# Designing a minibinder against ribosomal protein bS18 alanine N-acetyltransferase

The binder covers a target surface made of an exposed, largely hydrophobic helix, a glycine-rich loop leading into a lysine-bearing helix, and the strands between them. The target is the [ribosomal protein bS18]-alanine N-acetyltransferase of Gammaproteobacteria.

Target sequence: MPIEDECHSHPWSEKTFRSCIGGRYFGKKLSEKLNEPDNIVGFYIGEYVIDEATLMDICVKPSNQGQGLGKKLLAQFINQAKVQGAVKIWLEVRAKNITAQMLYMNVGFIETGRRTGYYPSASGFGYEDAIVMCLSL

Starting binder, 80 residues: SIYEEAADAIRAARDVALANPDDDDAYEGFQQAINDFPDRNDGLGEEPSDEELELQQNVMQAYLEGLEQVSEAREEARRR

The binder meets this surface with its second and third helices and the loop joining them. All structures and binding outcomes here are computed, not measured. Each step changes binder residues in the baseline, the best design so far.

## Step 1: Asp39→Glu + Leu64→Phe

Predicted binding is reduced. In the baseline, Asp39 on helix 2 forms a salt bridge with target Lys71, and Leu64 on helix 3 touches target Met105. Both replacements are larger and may fit poorly, but the variant has no reliable pose to inspect.

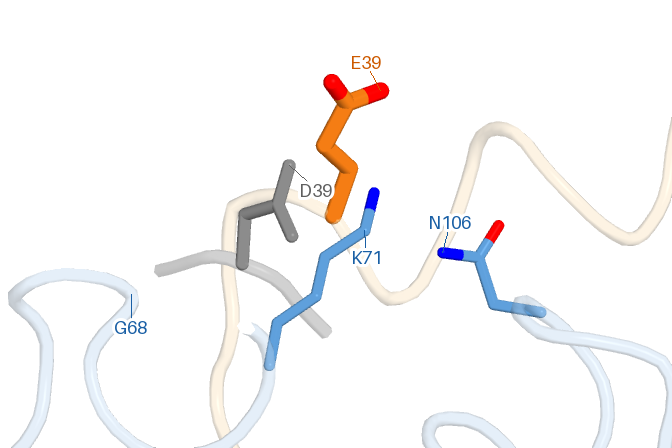
Asp39→Glu near target Gly68, Lys71 and Asn106, with the old side chain gray, the new one orange and target residues blue. Only one of the repeated predictions is pictured each time, with dashes for its possible hydrogen bonds; the discussion ignores those that don't recur across predictions.

## Step 2: Gly43→Thr + Gln57→Ile

Computed binding goes down. Loop residue Gly43 makes a backbone hydrogen bond with target Ala100, while Gln57 on helix 3 rests on target Ile98. A side chain at 43 might crowd that close approach, though the new placement is uncertain.

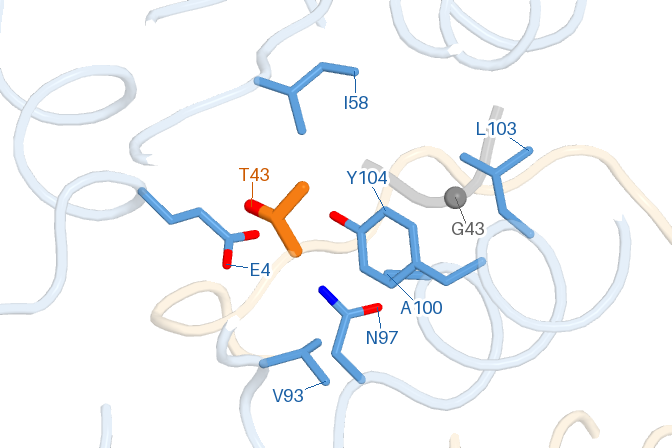
Gly43→Thr, laid onto the baseline pose, near target Asn97, Ala100 and Leu103.

## Step 3: Asp39→Asn + Asn41→Met + Tyr63→Glu

The predicted effect is negative, and no dependable pose emerges. Asn39 lacks the charge that paired with target Lys71. Glu63 removes a helix 3 ring that covered target Met102, Met105 and Asn106. Either loss could matter, whereas loop residue Asn41 only grazed the target.

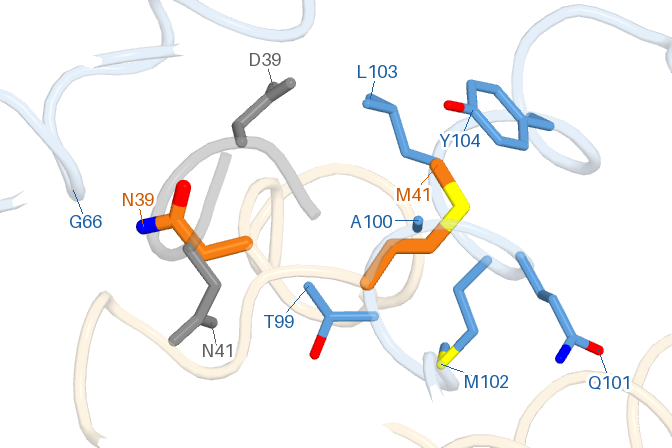
Asp39→Asn + Asn41→Met, laid onto the baseline pose, with target Gly66, Thr99 and Met102.

## Step 4: Phe37→Val + Leu53→Asn

Predicted affinity decreases. Phe37 on helix 2 lies against target Met102, and Leu53 on helix 3 against target Lys96. Both changes remove hydrophobic surface, a plausible cause that the uncertain pose cannot confirm.

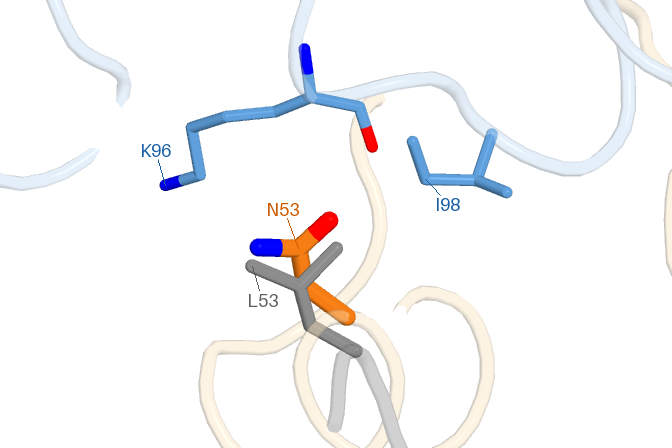
Leu53→Asn beside target Lys96 and Ile98.

## Step 5: Phe37→Tyr + Gln57→Trp

This pair is expected to hurt. It adds a hydroxyl to the ring touching target Met102 and a bulky indole beside target Ile98. The model cannot place the variant reliably, so the cause remains open.

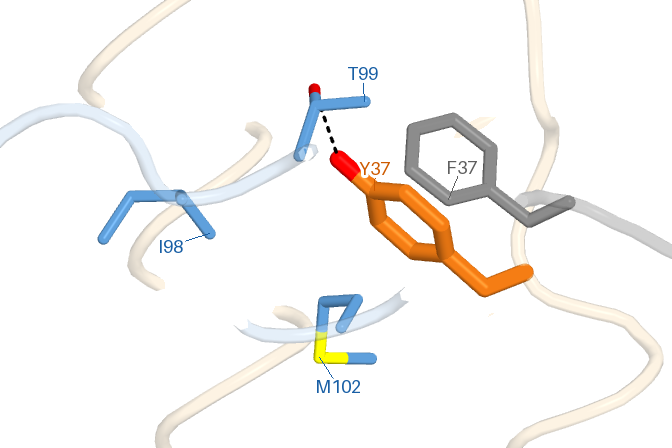
Phe37→Tyr near target Ile98, Thr99 and Met102.

## Step 6: Asn35→Gln + Glu46→Arg + Gln56→Asn

Computed binding falls, with no trustworthy pose. Asn35 on helix 2 and Glu46 in the loop had little target contact. Gln56 on helix 3 touched target Ile98 and hydrogen-bonded to Thr99, which a shorter amide may not reach.

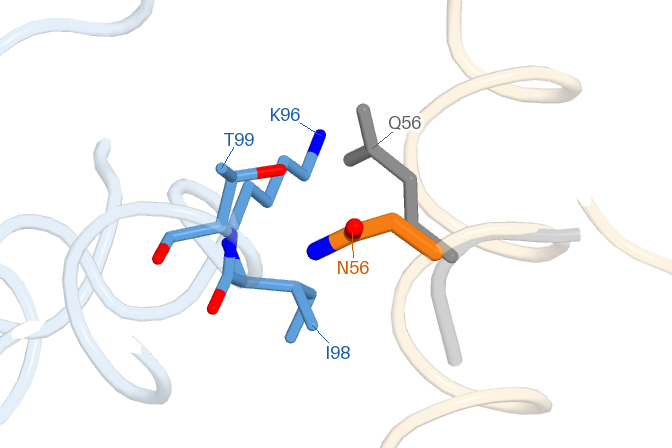
Gln56→Asn, laid onto the baseline pose, near target Lys96, Ile98 and Thr99.

## Step 7: Phe37→Ile + Arg40→Tyr + Val59→Ala

Predicted binding is reduced. Phe37 and helix 3's Val59 both touch target Met102, so shrinking them may uncover it. Arg40 on helix 2 only brushed target Gly66. The variant's own contacts are too uncertain to read.

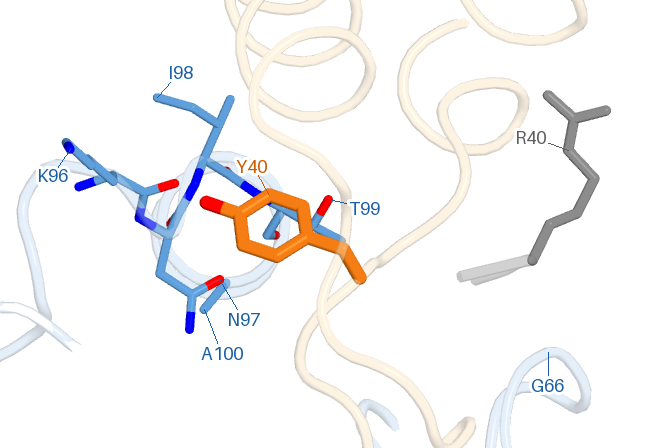
Arg40→Tyr, laid onto the baseline pose, with target Gly66 and Lys96 through Ala100.

## Step 8: Gly45→Val + Glu47→Asp

Predicted binding is essentially unchanged, and the starting design remains the baseline. In the loop, Val45 is as peripheral as the glycine was. Asp47 still touches target Ala122 but loses both the salt bridge to Lys96 and the proximity to negatively charged Glu128, effects that may cancel.

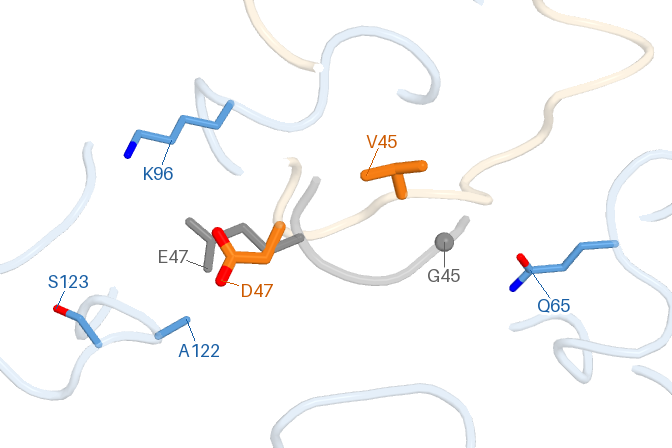
Glu47→Asp + Gly45→Val near target Gln65, Lys96 and Ala122.

## Step 9: Asn35→Asp + Asp42→Phe

Predicted affinity increases greatly, and this becomes the baseline. Asp35 turns a glancing contact into a hydrogen bond with target Asn106. Loop residue Asp42 had accepted backbone hydrogen bonds from the target's glycine-rich loop. Phe42 instead nestles against target Ile58, Val60, Gly70, Ala100 and Leu103. Burying a ring there plausibly helps, but the two changes share the credit.

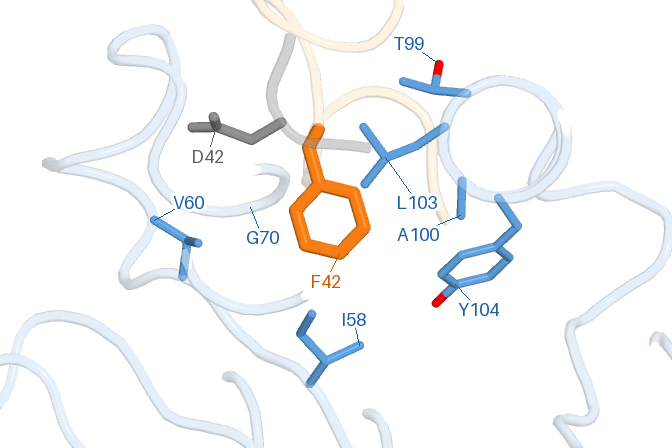
Asp42→Phe among target Ile58, Val60, Gly70, Ala100 and Leu103.

## Step 10: Pro38→Leu + Phe42→Asp + Gly45→Asn

Computed binding goes up, and all three changes are kept. Leu38 on helix 2 retains proline's contacts with target Met102 and Leu103 and adds Asn106. Asp42 trades the ring's packing for hydrogen bonds to the backbone of target Gly66 and Gly68, while Asn45 only skims target Asn97.

The pose shifts, and binder Asp35 now forms a salt bridge with target Lys71. Phe42 is therefore dispensable in this setting, though its removal need not be what helps.

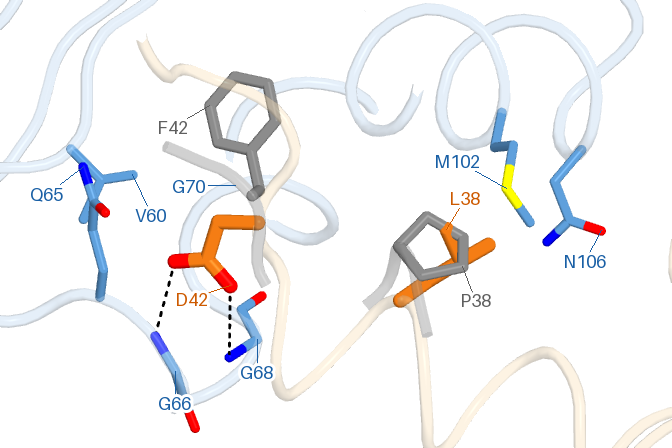
Phe42→Asp + Pro38→Leu with target Gly66, Gly68, Met102 and Asn106.

## Step 11: Asp35→Glu + Asp42→Thr

The predicted effect is negative. Glu35 preserves the salt bridge to target Lys71, but Thr42 keeps only a contact with target Gln65. Threonine offers neither a carboxylate for the backbone NH groups nor a ring for the hydrophobic patch, which may explain the decline.

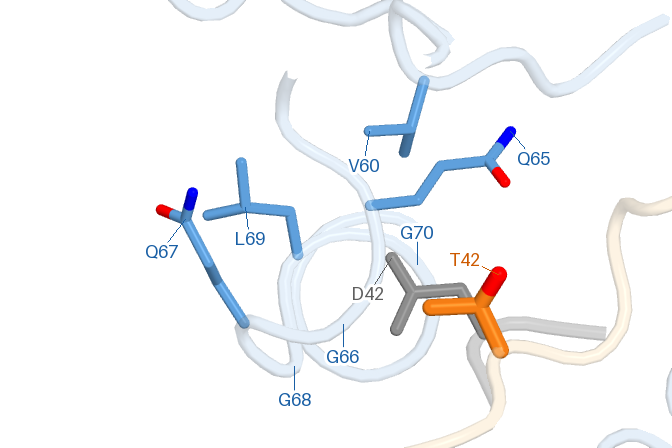
Asp42→Thr beside the target loop from Gln65 to Gly70.

## Step 12: Leu44→Lys + Glu47→Met + Leu64→Ile

Computed binding stays about level, so the baseline stands. Lys44 loses the loop leucine's contact with target Ile58. Met47 exchanges hydrogen bonds at target Ser121 and Ala122 for packing on Arg94, Lys96 and Ala122, and removes a negative charge near Glu128. Ile64 settles onto target Met105. Gains and losses may balance.

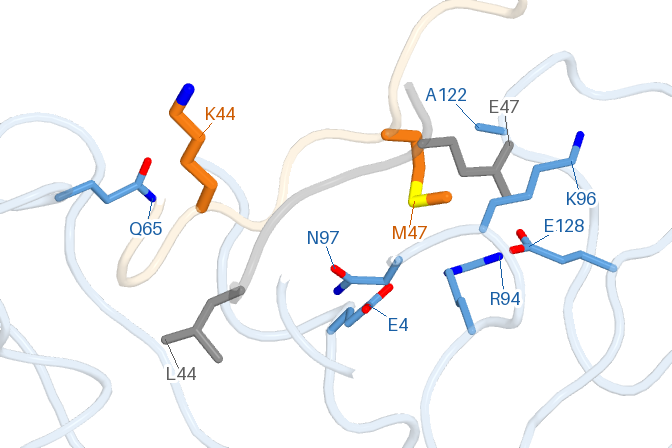
Glu47→Met + Leu44→Lys near target Gln65, Arg94, Lys96 and Glu128.

## Step 13: Leu38→Phe + Tyr63→Met

Predicted affinity decreases sharply. Phe38 touches the same target residues as leucine. Met63 keeps target Met102 but loses Met105 and Asn106, including a hydrogen bond to the Asn106 backbone. The contacts point toward the missing tyrosine, although crowding by Phe38 cannot be excluded.

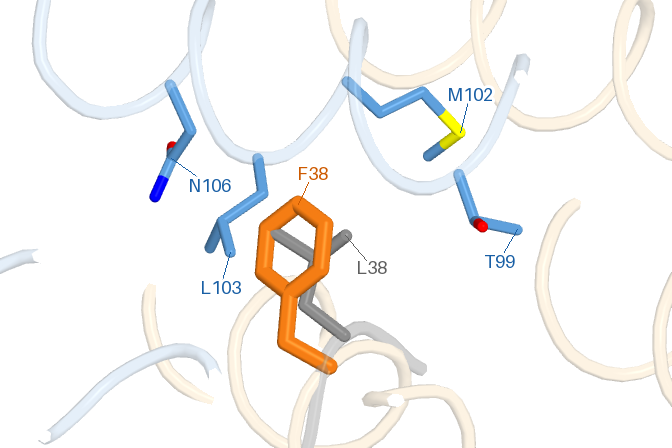
Leu38→Phe against target Met102, Leu103 and Asn106.

## Step 14: Phe37→Ser + Gln56→Ser + Met60→Leu

These changes are expected to hurt. Ser37 loses the ring's contacts with target Thr99 and Met102, Ser56 no longer reaches Thr99, and Leu60 on helix 3 gives up target Gln101. The binder's Asp35 salt bridge also disappears. Thinner coverage of the target helix is a likely cause.

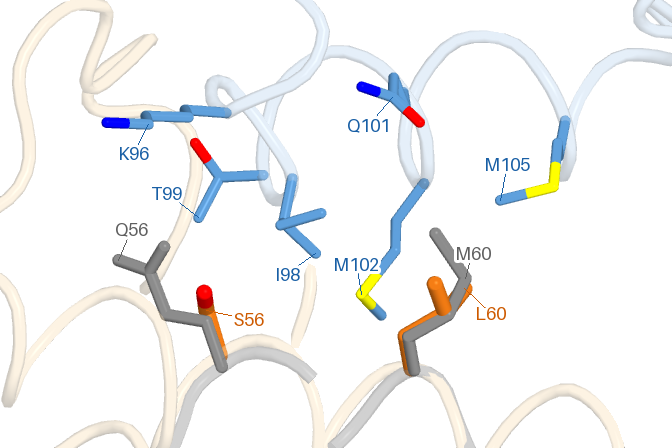
Met60→Leu + Gln56→Ser along target Ile98, Thr99, Gln101 and Met105.

## Step 15: Leu38→Met + Gly43→Phe

Computed binding goes down. Phe43 gains a contact with target Gln65 and a backbone hydrogen bond to Thr99. However, Met38 and binder Tyr63 both stop packing against target Asn106, and those losses may outweigh the additions.

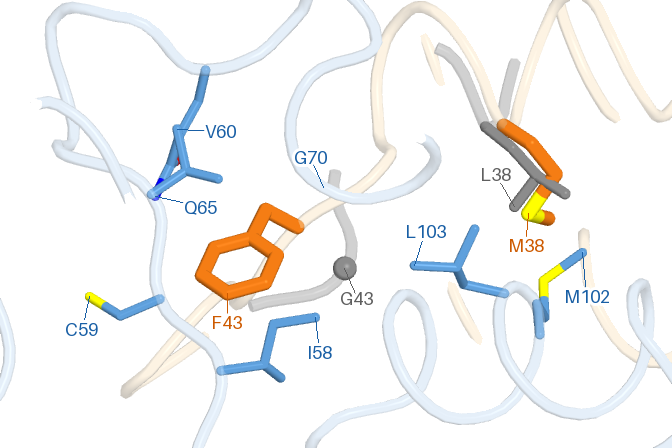
Leu38→Met + Gly43→Phe with target Gln65, Met102 and Leu103.

## Step 16: Pro48→Tyr + Leu53→Met

Predicted binding is improved, and both changes are kept. Loop residue Pro48 only brushed target Lys96, whereas Tyr48 lies against Asn97. Met53 maintains leucine's contacts with target Lys96 and Ile98. Binder Gly43 and Asn45 gain hydrogen bonds to target Asn97 and the Ile58 backbone, respectively, while Asp42 loses its bonds to the glycine-rich loop. Replacing rigid proline may let the binder loop settle more favorably.

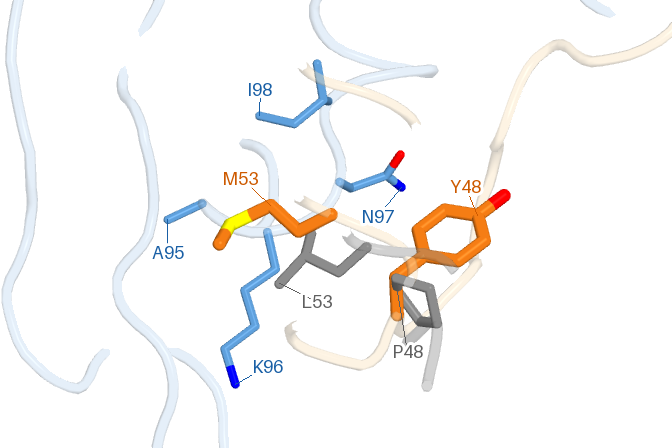
Leu53→Met + Pro48→Tyr near target Lys96, Asn97 and Ile98.

## The resulting design

The best design comes from step 16 and carries Asn35→Asp + Pro38→Leu + Gly45→Asn + Pro48→Tyr + Leu53→Met. Its predicted binding is far better than the starting design's, and its interface is modelled with confidence.

Final binder: SIYEEAADAIRAARDVALANPDDDDAYEGFQQAIDDFLDRNDGLNEEYSDEEMELQQNVMQAYLEGLEQVSEAREEARRR

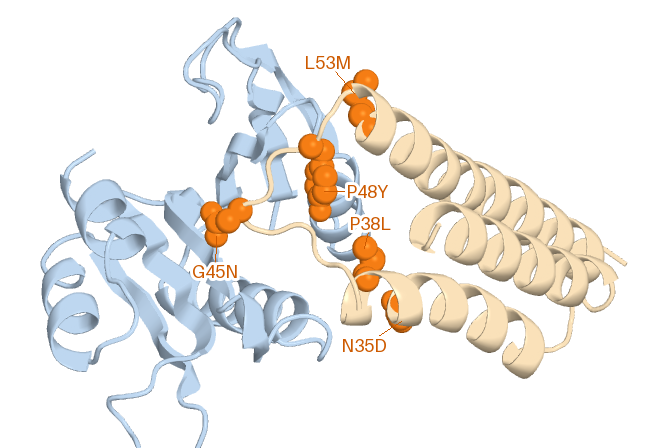
The final complex, with the target pale blue, the binder pale orange and side chains that differ from the start as orange spheres.

## What this target wants

The predictions favor broad hydrophobic coverage of the target helix from Ile98 to Asn106. Binder Phe37, Leu38, Met53, Val59 and Met60 supply it, while Gln56 and Tyr63 add hydrogen bonds to target Thr99 and Asn106. Acidic binder residues at 35 and 39 suit target Lys71.

In the binder loop, the favored design has glycine at 43, Tyr48 against target Asn97, and Leu44 against target Ile58, Leu103 and Tyr104. Both aspartate and phenylalanine at 42 appear in designs with improved predicted binding, and positions 44, 45 and 47 seem tolerant.

The predictions argue against replacing binder Phe37, Asp39, Gly43 or Tyr63, shortening Gln56, or putting threonine at 42. Every step combines changes, so these preferences are inferences rather than isolated effects.